Side-chain swaps in a minibinder against a plasmid stabilization system protein

The target is a plasmid stabilization system protein from Pirellulales, or possibly a single domain of that protein. Its sequence is: MSDRPLFIRPEAKQDLGEARAWYDQQQEGLGSEFLAKVYERFEEIEQSPQHYAAGYHGVRAANVDRFPYIVRFAEINSRIEVIAVHHGSRNPSEWRRRAGN

The binder is a minibinder of 94 residues, which starts as: MITVEVVVKEFKKFFREAKKIPKGKMIENLRTIKAELLLLEEDSDDTKFLKRLWRDLKKAQGLDDDEYDTELRKLERKFRRLRRRFRRRRRRRQ

Predicted structure:
Amino acid sequence: MSDRPLFIRPEAKQDLGEARAWYDQQQEGLGSEFLAKVYERFEEIEQSPQHYAAGYHGVRAANVDRFPYIVRFAEINSRIEVIAVHHGSRNPSEWRRRAGN
Amino acid sequence: MITVEVVVKEFKKFFREAKKIPKGKMIENLRTIKAELLLLEEDSDDTKFLKRLWRDLKKAQGLDDDEYDTELRKLERKFRRLRRRFRRRRRRRQ
């Protein structure tokens, strides 16, 4: 079992809400499917965070199944923090600002 | 935007489908509810109850089939009581 709790930053919660709303506009129920796949990835991240390669400022990336979204997370303050959930085509500067300073 | 109403609707769907679908195939429904609870901004007694209900449903997934059916019926009764209170509060606000 995971020995580090997962924390979703407010900005990442906003990312999820925006993506969910967008997918629901495209097709009824699609936002729910998206959220289920994101949460599935959160479970896997929490269980084995080291499975995902670290890059810029120690931030790791995990793909969301079926959807072109990426979960950005890092181990910070004895927990796993989800920094962003963004479309894979988005400019990386946005999540990098959240990770660095 | 995720509201308590959205989450209540998703639990309602869960209990409806749980009567028709095996325990092992309900995992996606539980994941959806959890994700919605994580996005829920309201901090209320209803929110606390719904988070507890999810936890109990998740725990129930580990029960044998007979125990699961018993627990599912118990949790659905708790959900129906919350739903009745929720509808009464909405009516009074009108």

The site is mostly helical. On the target, L16, L35, V38, Y39 and F42 form a hydrophobic patch together with I8 from a strand, while K13, R20, S32, K37, E40 and E43 supply polar and charged groups. The starting binder meets this surface chiefly through its second helix. All structures and binding effects described here come from computation, and none has been measured. Each mutant carries one swap and is compared with the current lead, which at first is the starting design.

With R31M, the modelled interaction gets weaker. R31, in the binder's second helix, lies against the target's A36, Y39 and E40 and forms salt bridges with its E40 and E43. Methionine keeps a long, flexible chain but has no charge, and the mutant cannot be placed reliably on the target. This suggests that the pairing with the acidic residues matters.

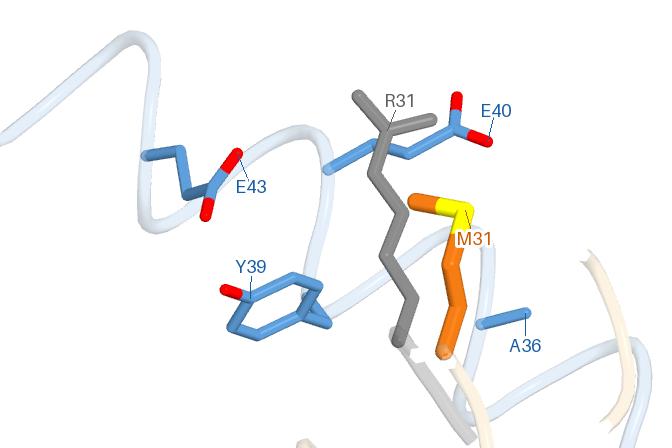
R31M beside the target's A36, Y39, E40 and E43, with the old side chain in gray, the new one in orange and target residues in blue. Only one of the repeated predictions is pictured each time, with dashes for its possible hydrogen bonds; the text follows the consensus of the predictions, so the two can differ.

L38Y is predicted to be damaging. The binder's L38, on the same helix, rests against the target's I8 and Y39, and its backbone makes a hydrogen bond to the target's K13. With tyrosine the binding arrangement becomes uncertain, perhaps because a larger side chain with a polar tip fits this hydrophobic spot less well.

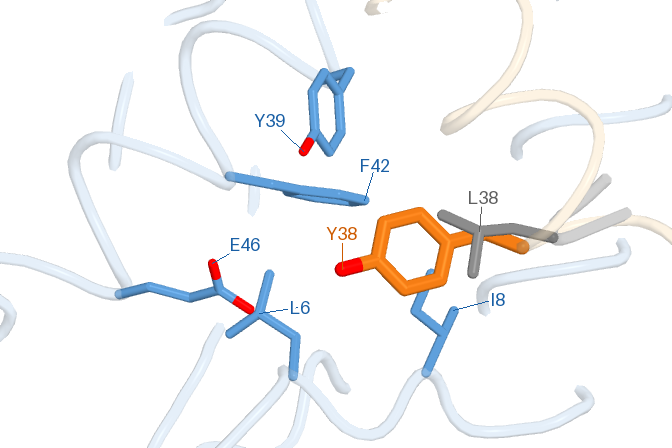
L38Y with the target's L6, I8, Y39, F42 and E46.

The swap K34E weakens the modelled interaction. The binder's K34 lies against the target's Y39, as the long hydrocarbon stem of lysine allows, and the glutamate mutant has no dependable placement. Glutamate is shorter and brings negative charge toward a helix that already carries the target's E40 and E43, and either change could be responsible.

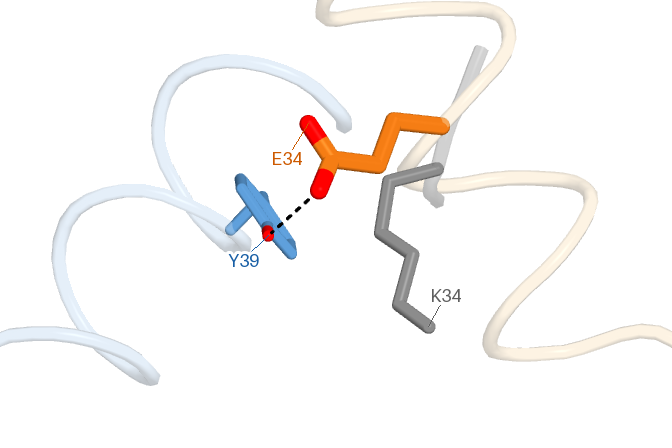
K34E with the target's Y39.

R31P is also predicted to be damaging. Proline cannot reproduce the binder arginine's salt bridges to the target's E40 and E43, and no trustworthy arrangement emerges. Proline tends to disrupt helices too, but since helix-friendly methionine also does worse, the loss of the charged side chain is the likelier shared cause.

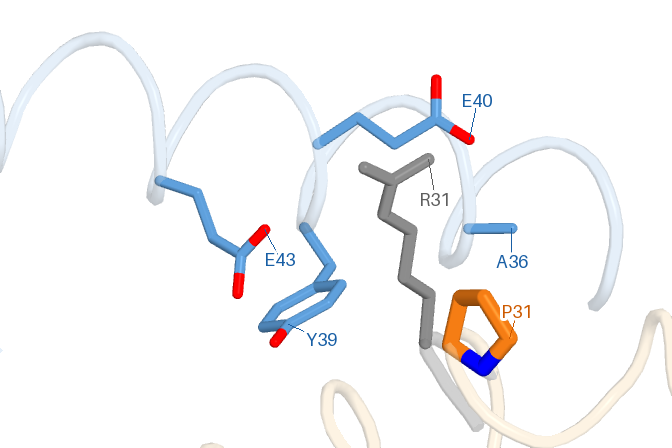
R31P with the target's A36, Y39, E40 and E43.

With T32A, the modelled interaction gets stronger. The binder's T32, in the second helix, touches the target's S32 and hydrogen-bonds to its backbone. Alanine gives up the bond but keeps the contact. Its small size and greater helix propensity may let the helix sit more comfortably against the target. This mutant becomes the current lead.

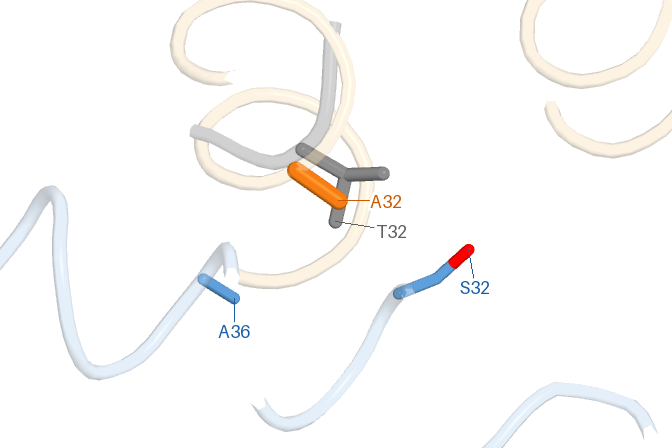
T32A with the target's S32 and A36.

V6Y is predicted to be tolerated, with little net change. V6, in the binder's first helix, only grazes the target's R20. Tyrosine lies against R20 and hydrogen-bonds to the target's D24 and S32, while the binder's A32 picks up contact with the target's A36. The added contacts bring no evident benefit, and the swap is not kept.

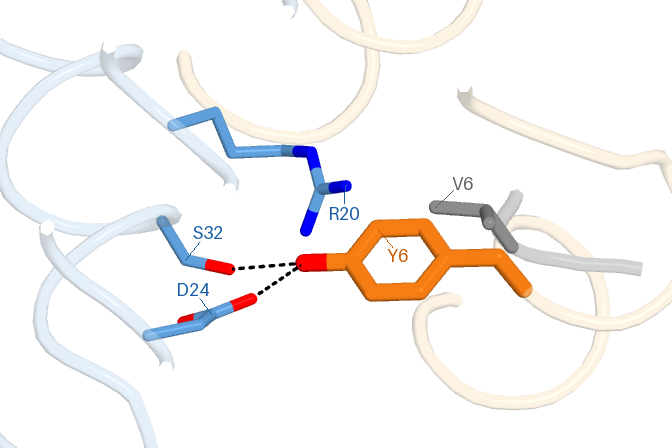
V6Y with the target's R20, D24 and S32.

I2A leaves the modelled interaction about the same. The binder's I2, in the N-terminal loop, leans on the target's R20, which alanine scarcely reaches. Meanwhile the binder's M1 comes to rest against the target's K13. Either the isoleucine contact is worth little or the new one offsets its loss. The current lead retains I2.

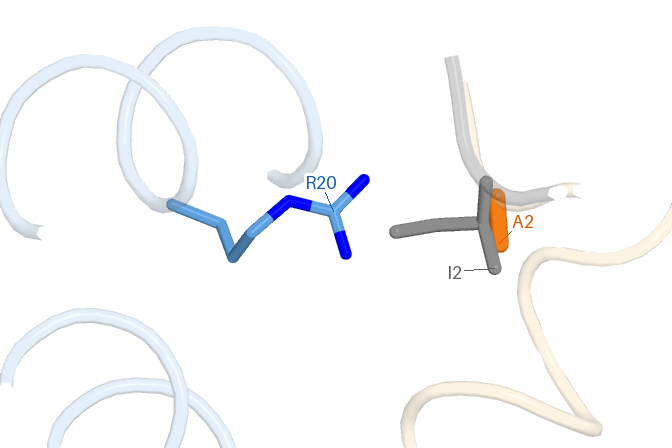
I2A with the target's R20.

For E28F, the modelled interaction gets weaker. In the current lead, E28 of the binder's second helix forms a salt bridge with the target's K37, although it also sits near the target's like-charged E40. Phenylalanine removes both the attraction and the repulsion, and the binder's placement becomes doubtful. The salt bridge appears to be the more important of the two.

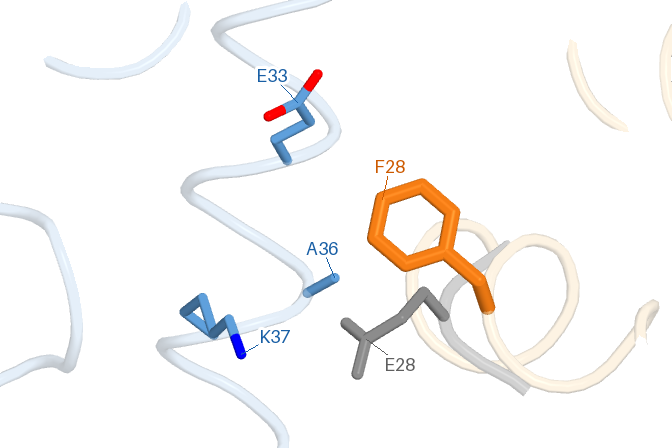
E28F with the target's E33, A36 and K37.

E10R is predicted to be damaging. E10, in the binder's first helix, hydrogen-bonds to the target's S32. Arginine still bonds to that serine but brings positive charge close to the target's R20. Repulsion is a plausible cost, and a hydrogen bond alone does not seem to satisfy this position.

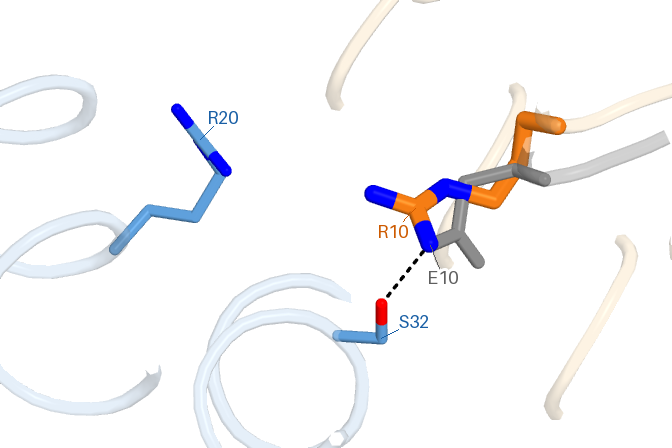
E10R with the target's R20 and S32.

The charge reversal E28R makes the modelled interaction weaker. The binder loses its salt bridge to the target's K37, and the new arginine lies near the target's R66, another positive group. Together with the phenylalanine result, this points to a preference for an acidic residue here.

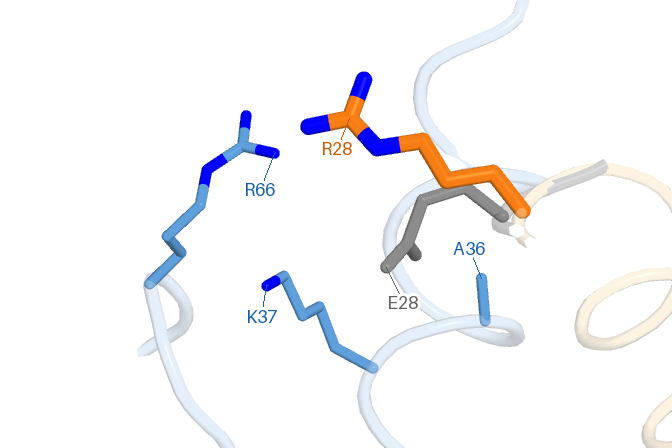
E28R with the target's A36, K37 and R66.

E10Y is predicted to be severely damaging. Where the binder's glutamate bonds to the target's S32, tyrosine leaves the complex without a reliable arrangement. Both replacements at this position are larger than glutamate and lack its negative charge, so a modestly sized acid seems best suited to the surroundings of the target's S32 and R20.

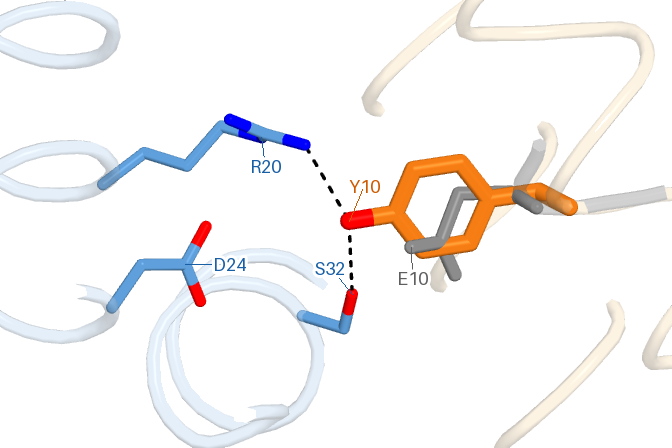
E10Y with the target's R20, D24 and S32.

With A32Y, the modelled interaction gets much weaker. The binder's A32 sits directly against the target's S32, and with tyrosine no convincing placement is found. Since alanine also does better than threonine, the likely explanation is that the two chains approach too closely here to accept bulk.

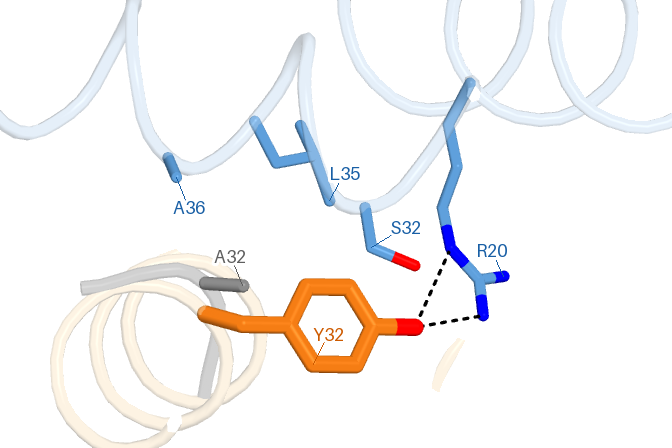
A32Y with the target's R20, S32, L35 and A36.

E36L is predicted to be highly advantageous. The binder's E36, in the second helix, forms a salt bridge with the target's R20 while lying against the target's L35. Leucine loses the bridge and keeps the contact with L35. Holding a carboxylate against a hydrophobic side chain means partly stripping it of water, which may cost more than the salt bridge repays, whereas leucine pays no such penalty. The swap joins T32A in the current lead.

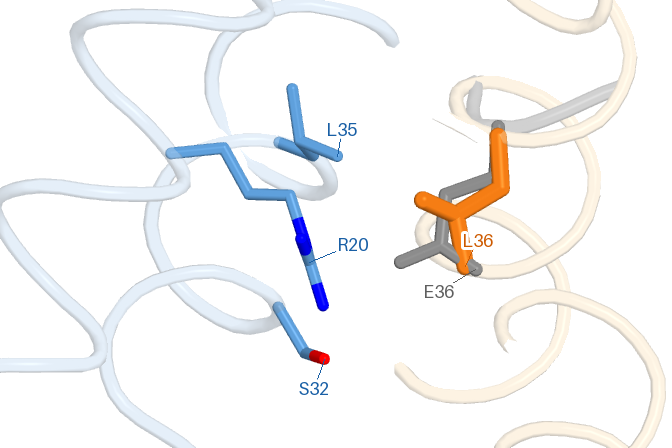
E36L with the target's R20, S32 and L35.

With A35L, the modelled interaction gets stronger. The binder's A35, also in the second helix, reaches only the target's L35. Leucine extends to the target's L16, V38, Y39 and F42 as well, and the binder's A32 gains contact with the target's A36. The larger side chain appears to fill a hydrophobic hollow that alanine leaves mostly empty. The current lead now carries T32A, E36L and A35L.

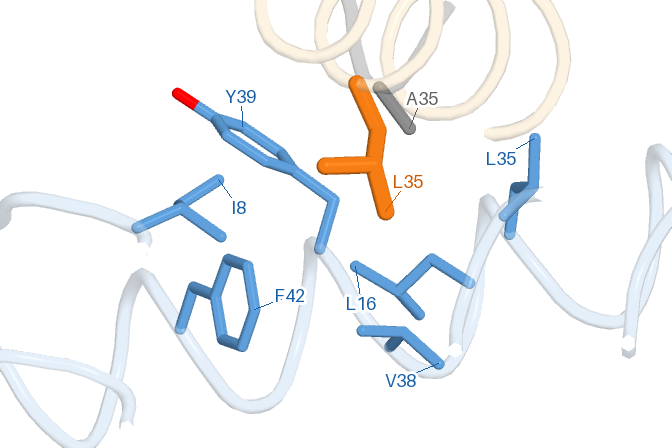
A35L with the target's I8, L16, L35, V38, Y39 and F42.

V6T is predicted to be tolerated, with no clear gain or loss, and is not adopted. Threonine resembles the binder's valine in shape and likewise only brushes the target's R20. As tyrosine is also neutral, this peripheral position seems largely indifferent to size and polarity.

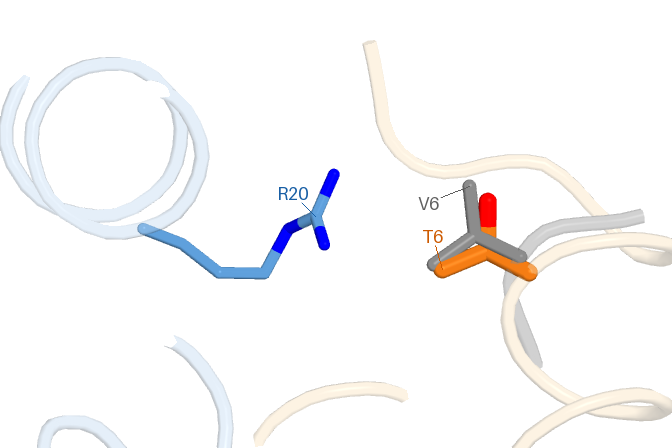
V6T with the target's R20.

After L36Y, the modelled interaction is essentially unchanged. Tyrosine preserves the binder leucine's contact with the target's L35, reaches the target's R20 and S32, and hydrogen-bonds to that serine. The binder's L39 also gains contact with the target's L35. What leucine and tyrosine share, and glutamate lacks, is a sizeable uncharged surface, which is probably what this position needs. Leucine stays in the current lead.

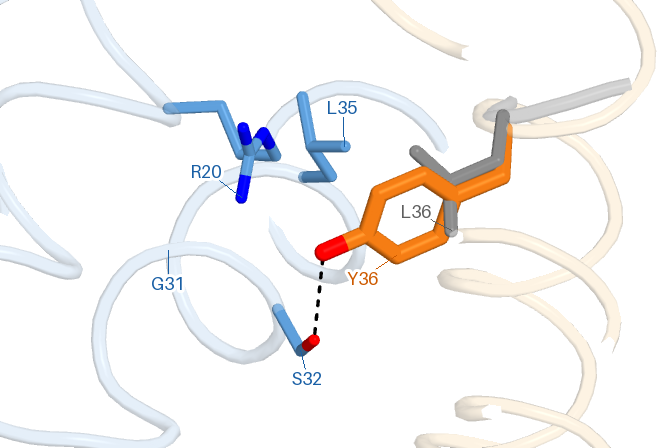
L36Y with the target's R20, G31, S32 and L35.

L38R weakens the modelled interaction. Arginine still touches the target's I8 and makes a hydrogen bond to the backbone of the target's L6. However, the contact with the target's Y39 and the backbone bond to the target's K13 are gone, and the binder's L35 no longer reaches the target's L16. As with tyrosine, a longer and more polar side chain seems to disturb the fit that leucine achieves.

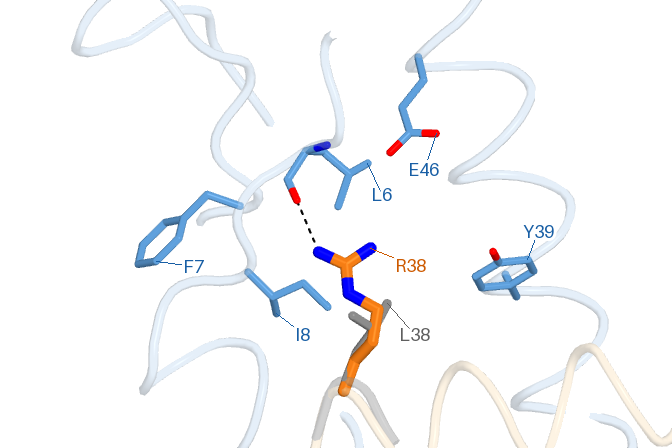
L38R with the target's L6, F7, I8, Y39 and E46.

The conservative swap K13R is predicted to be tolerated, making little difference. The binder's K13, in the first helix, has only marginal contact with the target's G29 and S32, and the same holds for arginine. With charge and contacts preserved, the current lead keeps its lysine.

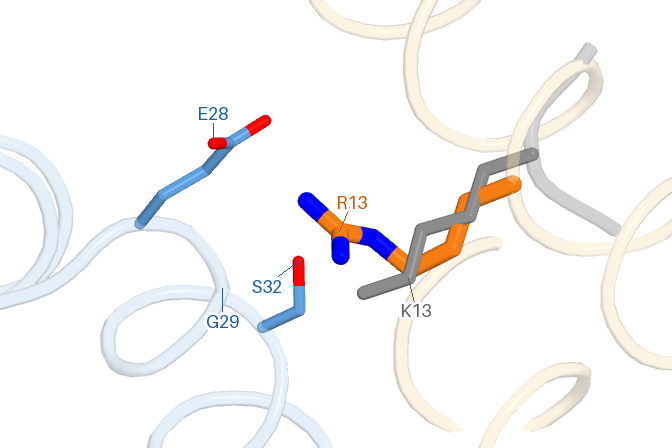
K13R with the target's E28, G29 and S32.

M1Q is predicted to be severely damaging. Neither methionine nor glutamine at the tip of the binder's N-terminal loop makes a lasting contact with the target, yet the mutant settles in a shifted position. The contacts do not explain this result, and methionine is retained.

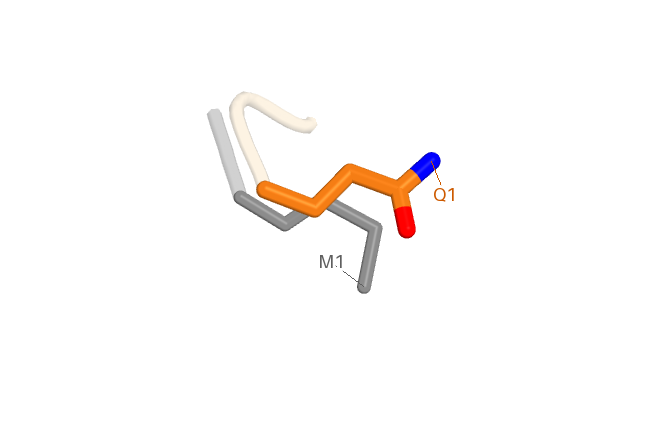
Close-up of M1Q, with no target residue near enough to be drawn.

The best design overall therefore combines T32A, A35L and E36L. Its modelled interaction is much stronger than that of the starting design, and its interface is predicted with confidence. Its sequence is: MITVEVVVKEFKKFFREAKKIPKGKMIENLRAIKLLLLLLEEDSDDTKFLKRLWRDLKKAQGLDDDEYDTELRKLERKFRRLRRRFRRRRRRRQ

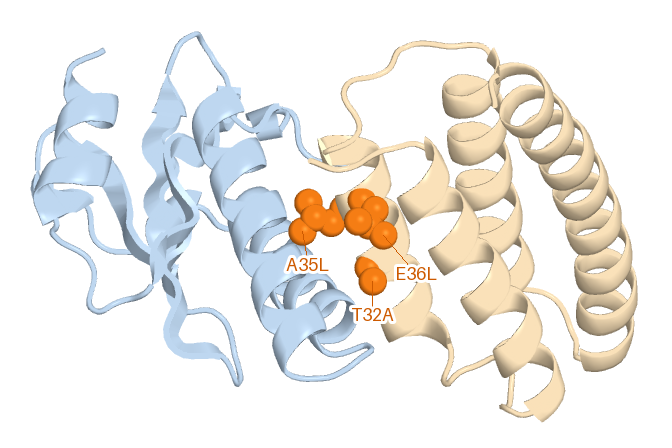
The whole final complex, with the target in pale blue, the binder in pale orange and the side chains that differ from the start as orange spheres.

For this target, the predictions favor a helix with a hydrophobic centre and matched charges beside it. At binder position 35 they favor leucine, which reaches the target's L16, L35, V38, Y39 and F42. Binder position 36 does best with an uncharged residue, leucine or tyrosine, against the target's L35, even at the expense of a salt bridge. Binder position 38 prefers leucine against the target's I8 and Y39, and position 32 prefers a small alanine against the target's S32 and A36. The binder's L39 also contributes contacts, to the target's K13 and L16, but is not itself varied.

Around this centre, the predictions favor keeping the binder's R31 opposite the target's E40 and E43, its E28 opposite K37, its K34 along Y39 and its E10 bonded to S32. They disfavor removing or reversing these charges, adding bulk at binder position 32, and placing large polar side chains at position 38. The swaps tried at binder positions 2, 6 and 13 make little difference, while M1 is best left alone for reasons that remain unclear. Extra hydrogen bonds bring no predicted gain by themselves, and the improvements come from side chains whose size and hydrophobicity appear to match the surface they face.